The target is a DUF2889 domain-containing protein from Pseudomonadota.

Target sequence: MSAANILPGFRRRFIVRPLPGRVESDVEDDYHCMGIILHHAHGVATRVEATMRRVPWTTCPGAAAVIQRTFTGVALAGFVQRGEKLSNCTHLFDLALLAAAHAYDDAPTVYDILVSDPVDDVVQAELRLGGRAVMAWTLSRGAFTAPDALAGMRLDQIGPWISGLGPAEREWARLLRWGTMLAHGRVVAFEKRTDKSRLPLGQCYTFQPETVPEARYVTGTTRDFNSGPGPLAGLDGSAPSAEQP

Starting minibinder sequence: SEEELDKILNKSPKEGYEYIKRVVDSGDETKIKEVADYLFRNQSLAKKIIKYVDKNELDSDVFGVLYIYFVKYN

A model of the two together, with the target as the first chain:
Amino acid sequence: MSAANILPGFRRRFIVRPLPGRVESDVEDDYHCMGIILHHAHGVATRVEATMRRVPWTTCPGAAAVIQRTFTGVALAGFVQRGEKLSNCTHLFDLALLAAAHAYDDAPTVYDILVSDPVDDVVQAELRLGGRAVMAWTLSRGAFTAPDALAGMRLDQIGPWISGLGPAEREWARLLRWGTMLAHGRVVAFEKRTDKSRLPLGQCYTFQPETVPEARYVTGTTRDFNSGPGPLAGLDGSAPSAEQP
Amino acid sequence: SEEELDKILNKSPKEGYEYIKRVVDSGDETKIKEVADYLFRNQSLAKKIIKYVDKNELDSDVFGVLYIYFVKYN
């Protein structure tokens, strides 16, 4: 039994389900809903399927072929060292890394991220694993104030700290850092304010030079999970049931 | 500089917006990154300027540009 997170903010959920010979890895947040199925045998990825359910650009679905090309034939243990993230949808890439890391787990992994809307320029970010808070940090005016180990640093400066964590905590920190970055879209209401002609190139699959000219923003794709069903509710992403007394 | 940004962006929502728009329209990636970093570290100020821009139906796409630059370089 876990307390519901009631702070208004950006919400992002991952569900990673190891199955015989495959892993189903899904993410949903304010801007995205997508998944992969990583098929594997003898420690090697044999096929990577992607489903782009809700994406902000008309060109994003093309990334499904790229993720399959990137990881098919690659040893699961080598996924974290695989380059080409910027050629891919970065969210599909992260789903692939999670799928490989959890391929042999006995049970699903469920991550819930909240990054609060700023109050007096203070932002709280939290990652829950199976409903239990396992990592949290606070920023004030873009600088960490908690935990003490990060005090005074900015998000772009914590890479060395992340690298020094144990394997599980590195995964948590990377997911929470990225969620903290993505949450800034709420400040500007990004879905209302897009002009691809002035955006930098090379950020992800859609922003490659050959793809950007065809990209069009898809209206109505942003969600606010602070009311109604949470991320991935339609995929039976339920947390473990609380035992009845 | 951060001191110059602080002065310009806090003068008024109108003057802050005019500066942001000049920077984004210039295409100077170094300045765009600098402005984006400052605004996303000072989100209450960003919200005040955005509210002014929305009320007056001005070019608000500049803030989407700032967000993407912020995400790319941080």

All structures and binding outcomes described here are computed predictions, and none has been measured.

In the first step, p.Ser60Lys+p.Asp61Thr greatly weakens predicted binding. In the starting design, both of these helix 5 residues lie against target Arg193, and Ser60 also hydrogen-bonds to it. The variant cannot be placed reliably on the target, so its contacts are unknown. Repulsion between the new lysine and the arginine is plausible, but the two swaps cannot be judged separately. The starting design remains the running best.

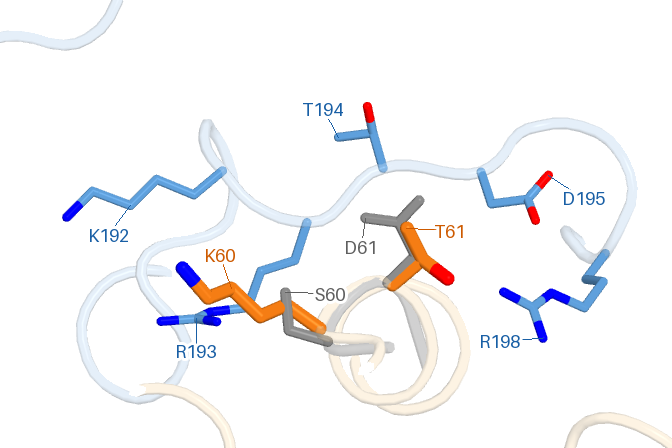
The p.Ser60Lys+p.Asp61Thr variant is overlaid on the earlier pose, with old side chains gray, new ones orange, and target residues, including Arg193 and Asp195, blue. These views use one predicted model apiece and draw its polar contacts as dashes; some don't hold up in repeat predictions, and the text doesn't count them.

With p.Ser60Glu+p.Ile68Val, the binder is predicted to bind the target far less readily. Again, no dependable bound structure emerges. Glutamate replaces the small hydroxyl side chain that bonds to target Arg193, while valine shortens a side chain resting on target Phe190, Leu199 and Pro200. Both charged replacements of binder Ser60 fare badly, which may indicate a need for a small residue, although neither is tried alone. The pair is dropped.

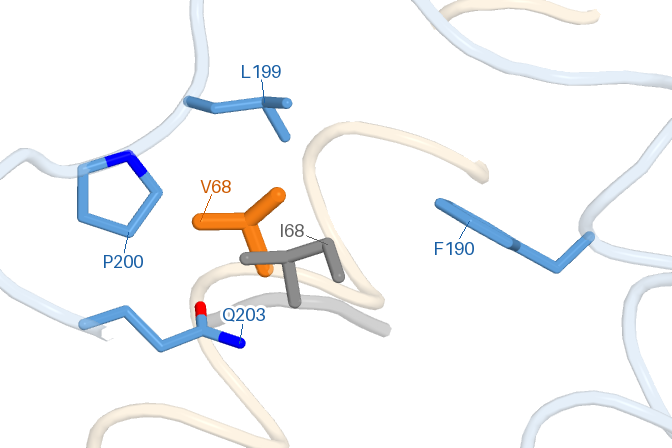
The p.Ile68Val swap is overlaid on the earlier pose, near target Phe190, Leu199 and Pro200.

Applied to the running best, p.Gly64Phe+p.Lys72Phe strongly favors modelled binding. Binder position 64 trades a backbone hydrogen bond with target Arg193 for a ring that meets target Trp57, Phe190, Thr194 and Leu199. Position 72 shifts from target Pro200 to Trp178, Gln203 and Phe207. Both rings probably help by covering nonpolar, aromatic surface, though their shares are unknown. Elsewhere, binder Asp61 gains a salt bridge to target Arg198, and binder Asp54 loses its bridge to target Arg193. Both swaps are carried forward.

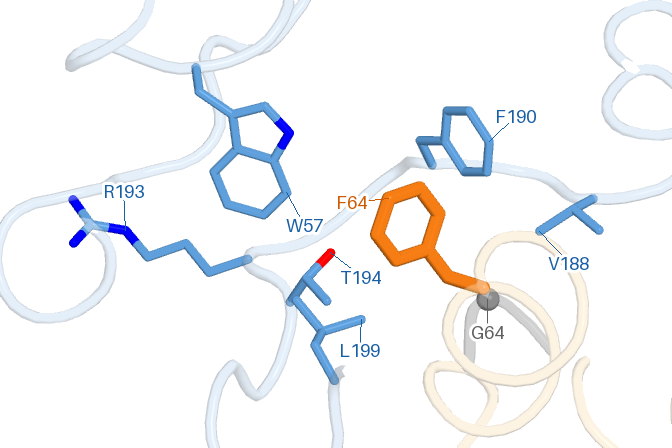
The p.Gly64Phe swap is shown with target Trp57, Phe190, Thr194 and Leu199.

Following p.Phe63Tyr+p.Phe72Leu, computed affinity decreases sharply relative to the running best. Binder Phe63 rests on target Val188, which tyrosine only grazes. Leucine at 72 retains target Gln203 but loses Trp178 and Phe207. Reduced aromatic packing may contribute, as may the difficulty of accommodating a hydroxyl at 63. Neither swap is kept.

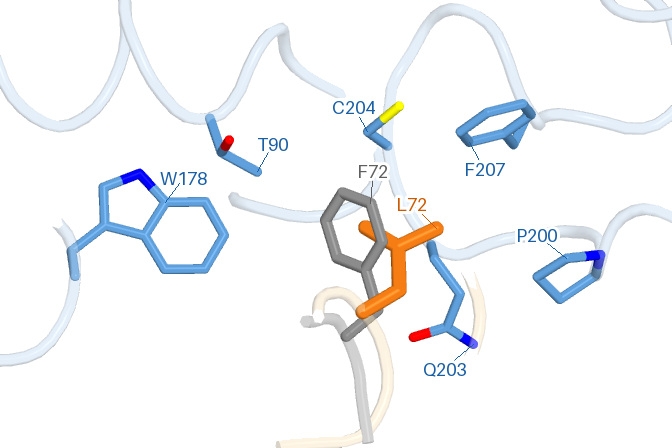
The p.Phe72Leu swap is shown with target Trp178, Gln203 and Phe207.

In silico, the p.Val71Ile variant's affinity is about on par with the running best. This helix 5 valine touches target Trp178, and the longer isoleucine also reaches target Met181 and Leu182. The wider nonpolar contact brings no evident benefit, so valine stays.

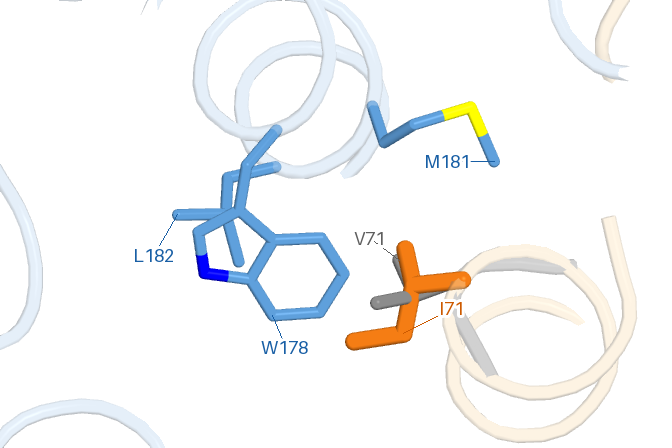
The p.Val71Ile swap appears beside target Trp178, Met181 and Leu182.

The swap p.Ala46Glu improves predicted binding. Alanine at this helix 4 position makes no lasting contact with the target, whereas glutamate reaches far enough to hydrogen-bond to target His184. Binder Gln43 also bonds to that histidine, and binder Phe40 shifts from target Val187 and Val188 to Leu155. The gain belongs to this one swap and probably comes from supplying the histidine with polar partners. Glu46 joins the running best.

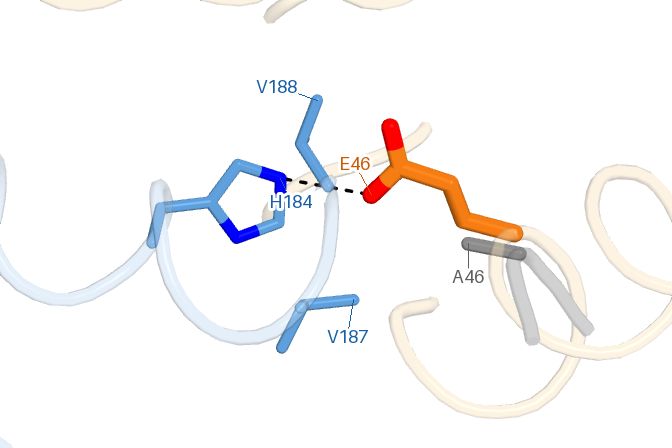
The p.Ala46Glu swap is shown with target His184, Val187 and Val188.

With p.Lys21Glu+p.Phe70Tyr, the binder is expected to bind the target less readily. In helix 2, glutamate turns a like-charge encounter with target Arg198 into a salt bridge, ordinarily a favorable change. In helix 5, however, tyrosine keeps the contact with target Met181 and loses the one with His184. That loss may outweigh the better charge pairing, though this step cannot separate them. The running best is unchanged.

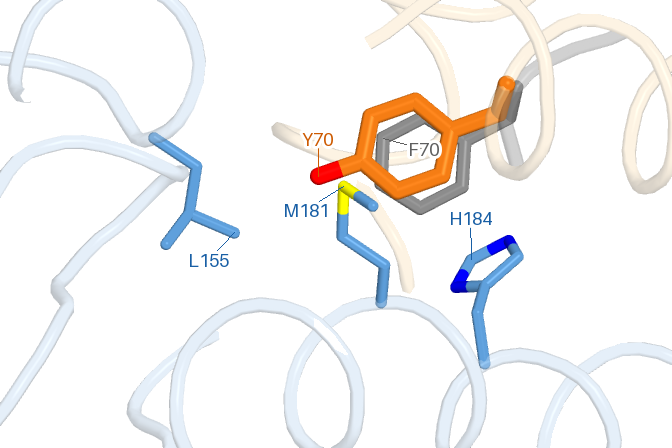
The p.Phe70Tyr swap appears with target Leu155, Met181 and His184.

Applied to the running best, p.Asp25Pro+p.Phe70Met disfavors binding in the model. Proline removes the salt bridge between binder Asp25 and target Arg198 and, lacking an amide hydrogen, may also disturb helix 2. Methionine still contacts target Met181 and His184, but a flexible chain may fit them less well than a ring. Binder Tyr67 also loses its packing against target Leu182. Both swaps are discarded.

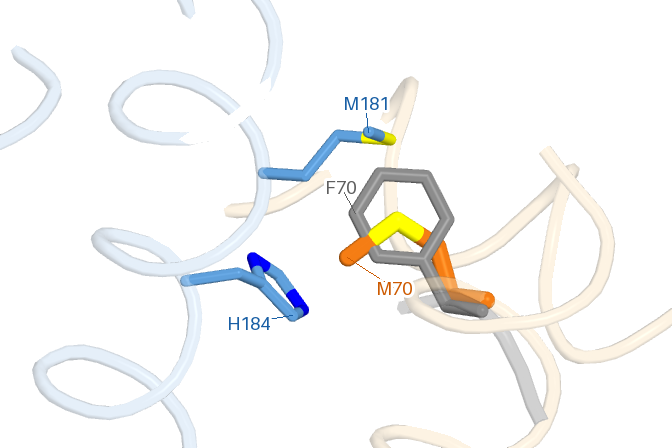
The p.Phe70Met swap is shown beside target Met181 and His184.

Following p.Val24Lys+p.Asn42Trp, predicted affinity decreases from that of the running best. Binder Val24 lies against target Arg198, whereas lysine hydrogen-bonds to target Ser197. The salt bridges from binder Asp25 and Asp59 to that arginine disappear, perhaps because of the added positive charge. At loop position 42, tryptophan replaces a hydrogen bond to target Arg141 with simple packing. Either polar loss could matter, and neither swap is retained.

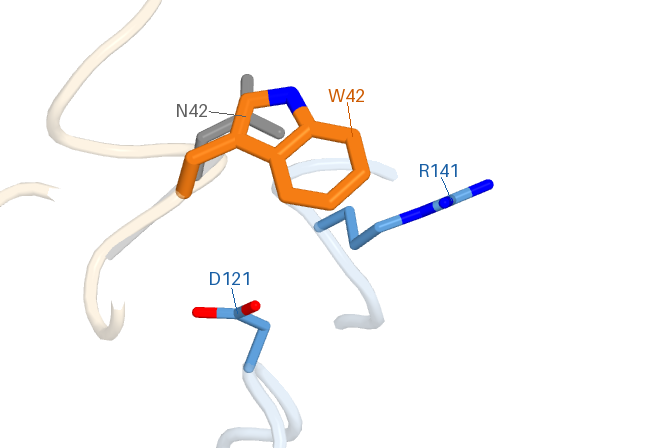
The p.Asn42Trp swap is drawn with target Asp121 and Arg141.

In silico, the p.Ser44Ala variant's affinity roughly matches that of the running best. This helix 4 serine hydrogen-bonds to target Asp121 through both its backbone and its hydroxyl, and alanine keeps only the backbone bond. The hydroxyl seems dispensable, perhaps because water serves the aspartate equally well. Serine stays.

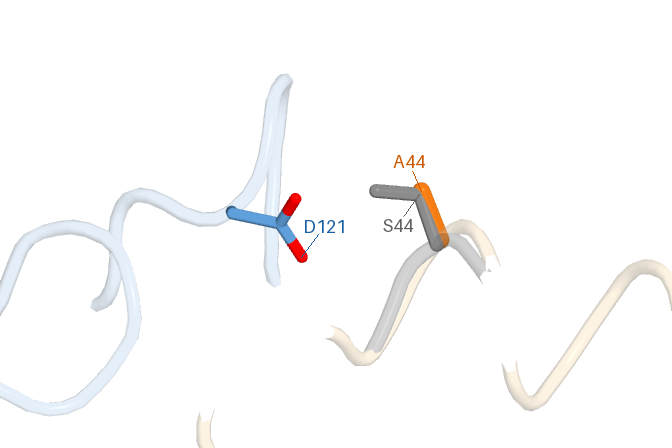
The p.Ser44Ala swap is shown next to target Asp121.

The swap p.Asp25Gln weakens predicted binding. The salt bridge to target Arg198 gives way to a backbone hydrogen bond, and binder Asp59 loses its own bridge to that arginine. Because the swap comes alone, it points to the value of Asp25 itself, probably as a charged partner that a neutral amide cannot replace. Aspartate is kept.

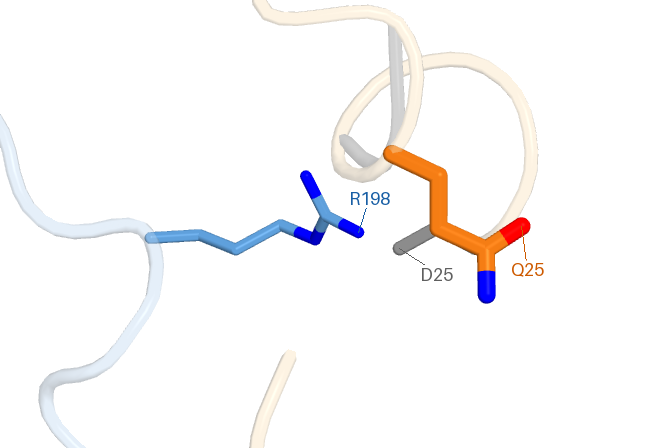
The p.Asp25Gln swap is shown next to target Arg198.

With p.Asp25Glu+p.Glu46Asp, the binder is predicted to bind the target much less readily. Both swaps preserve charge while altering reach. Binder Glu25 only brushes target Arg198, without a salt bridge. Binder Asp46 still hydrogen-bonds to target His184, but binder Phe70 loses that histidine and binder Lys47 loses target Val187. Side-chain length evidently matters at one or both sites, and the pair is set aside.

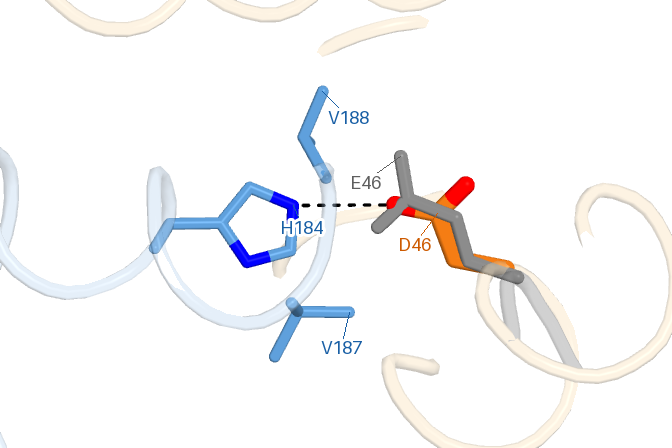
The p.Glu46Asp swap appears with target His184, Val187 and Val188.

Applied to the running best, p.Asp61Ser+p.Ile68Met favors modelled binding. Binder Asp61 sits close to another negative charge, target Asp195. Serine keeps that contact without the charge and hydrogen-bonds to target Arg198, while giving up target Arg193 and Thr194. Methionine at 68 retains target Pro200 and Phe207 but leaves Leu199. Relief of repulsion is a reasonable explanation, although neither swap is isolated. Both are carried forward.

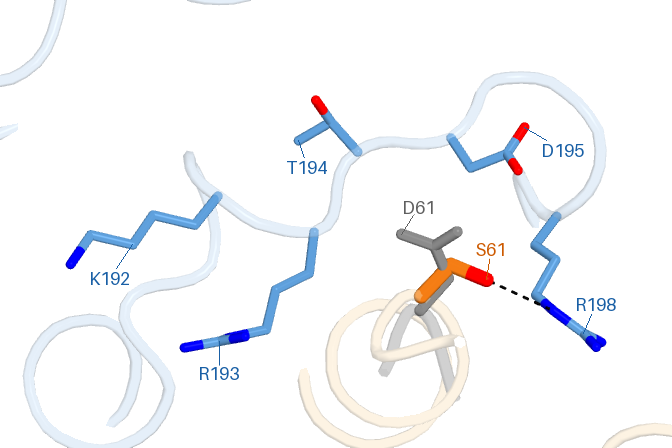
The p.Asp61Ser swap is drawn with target Arg193, Thr194, Asp195 and Arg198.

Following p.Met68Phe+p.Phe70Lys, computed affinity falls far below that of the running best. The ring at 68 adds target Leu199 and Gln203 to its contacts, but binder Phe72 loses target Phe207, suggesting competition for space. Lysine at 70 leaves target His184 and scarcely reaches Met181, a nonpolar neighbor poorly suited to a charged group. Neither swap is adopted.

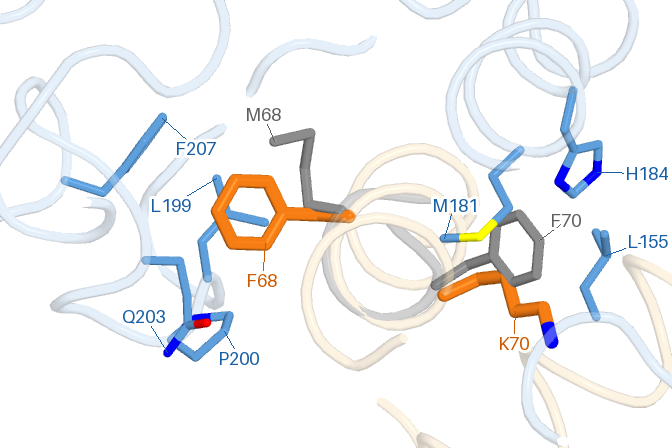
The p.Met68Phe+p.Phe70Lys swaps are shown with target Met181, His184, Pro200 and Phe207.

In silico, the p.Phe64Gly+p.Phe72Leu variant's affinity declines relative to the running best. Without its ring, binder position 64 loses target Trp57 and Thr194 and only skims Phe190, Arg193 and Leu199. Leucine at 72 still touches target Gln203 and Phe207 and adds Pro200, but loses Leu201, Gly202 and the backbone hydrogen bond to Gln203. The result supports the value of the two phenylalanines taken together, and both stay.

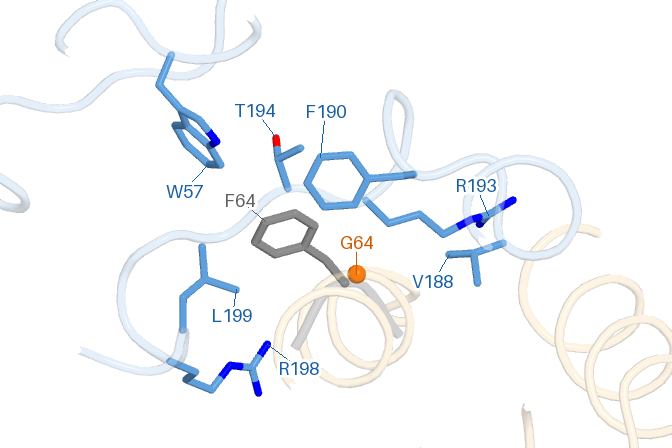
The p.Phe64Gly swap appears with target Trp57, Phe190, Arg193 and Leu199.

The pair p.Tyr67Asn+p.Asn74Ser weakens predicted binding. Binder Tyr67, in helix 5, spreads across target His184, Gly185, Val188 and Phe190 and hydrogen-bonds to the backbone of target Leu182. Asparagine offers only a bond to that histidine and contact with the valine. At the binder's terminus, serine keeps target Met181 and adds a backbone hydrogen bond to Arg177. Losing the tyrosine is the likelier cause, though unproven, and the running best stands.

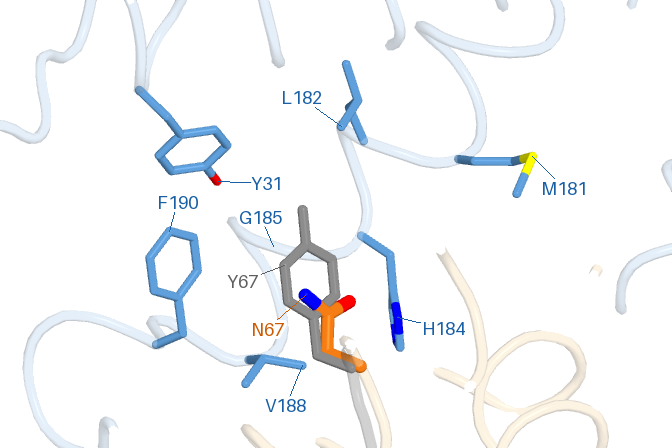
The p.Tyr67Asn swap is shown with target Leu182, His184, Val188 and Phe190.

With p.Ser61Gln+p.Phe64Tyr, the binder is expected to bind the target about as before. Glutamine trades the hydrogen bond to target Arg198 for one to the backbone of Thr194. Tyrosine preserves the ring's contacts, reaches target Asp195 and hydrogen-bonds to Trp57. The new bonds may merely repay the cost of removing water from these polar groups, or the swaps may offset each other. Neither is carried forward.

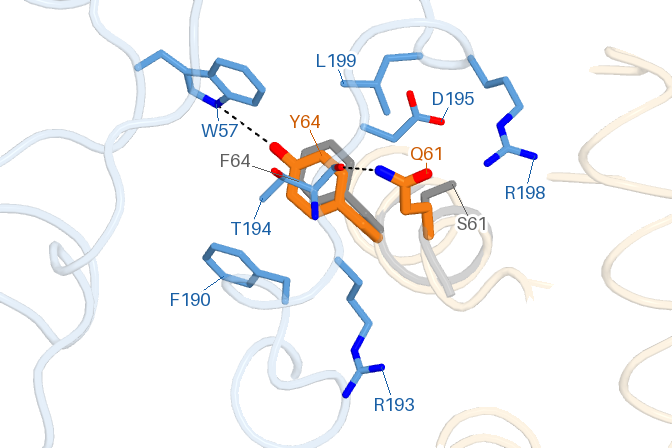
The p.Ser61Gln+p.Phe64Tyr swaps are drawn with target Trp57, Thr194, Asp195 and Arg198.

Applied to the running best, p.Phe63Asn strongly disfavors modelled binding. Both side chains make only glancing contact with target Val188 and Arg193, so the contacts do not explain the decline. The phenylalanine may instead support helix 5 within the binder's own fold, which would also fit the poor result of the pair containing Tyr63. Phe63 is retained.

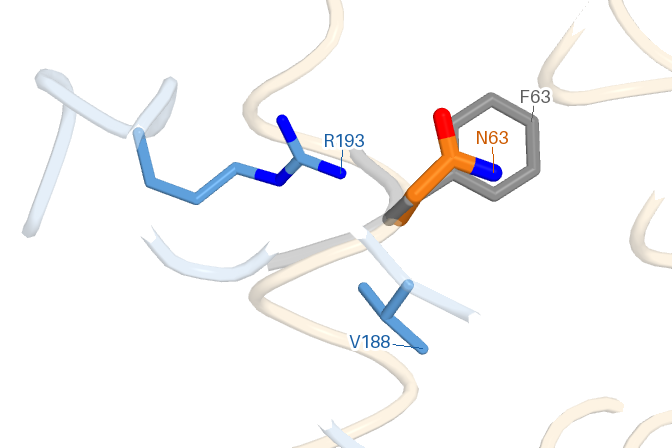
The p.Phe63Asn swap is shown beside target Val188 and Arg193.

The best design overall carries p.Ala46Glu+p.Asp61Ser+p.Gly64Phe+p.Ile68Met+p.Lys72Phe. It is predicted to bind far better than the starting design, and its interface is modelled with confidence.

Final sequence: SEEELDKILNKSPKEGYEYIKRVVDSGDETKIKEVADYLFRNQSLEKKIIKYVDKNELDSSVFFVLYMYFVFYN

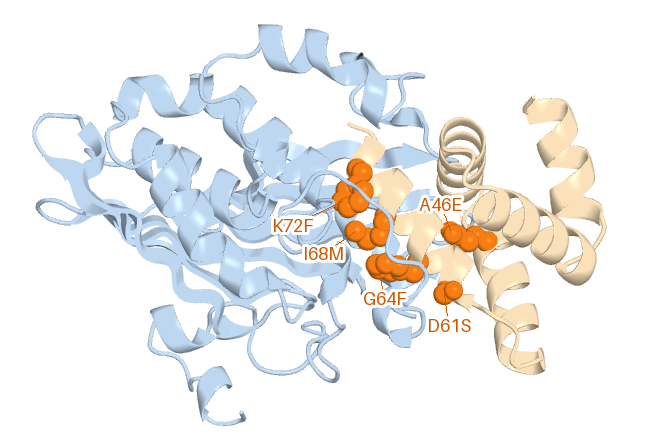
The whole final complex shows the target in pale blue and the binder in pale orange, with side chains that differ from the start as orange spheres.

The predictions favor a binder whose helix 5 presents a broad aromatic face. Binder Phe64 covers target Trp57, Phe190 and Leu199, and tyrosine appears tolerable there. Binder Tyr67 and Phe70 lie along the target helix bearing Met181 and His184, while binder Met68 and Phe72 meet the target loop from Pro200 to Phe207. Binder position 63 favors phenylalanine despite its slight contact with the target.

Around this face, the predictions favor polar side chains of suitable charge and length: aspartate at binder position 25 for target Arg198, glutamate at 46 for target His184, and probably a neutral residue at 61 beside target Asp195 and serine at 60 for target Arg193. Alanine at binder position 44 and isoleucine at 71 are tolerated without gain. The predictions argue against shrinking the aromatic residues, replacing Phe70, charging position 60 or disrupting the salt bridges to target Arg198, although much of that evidence comes from paired swaps.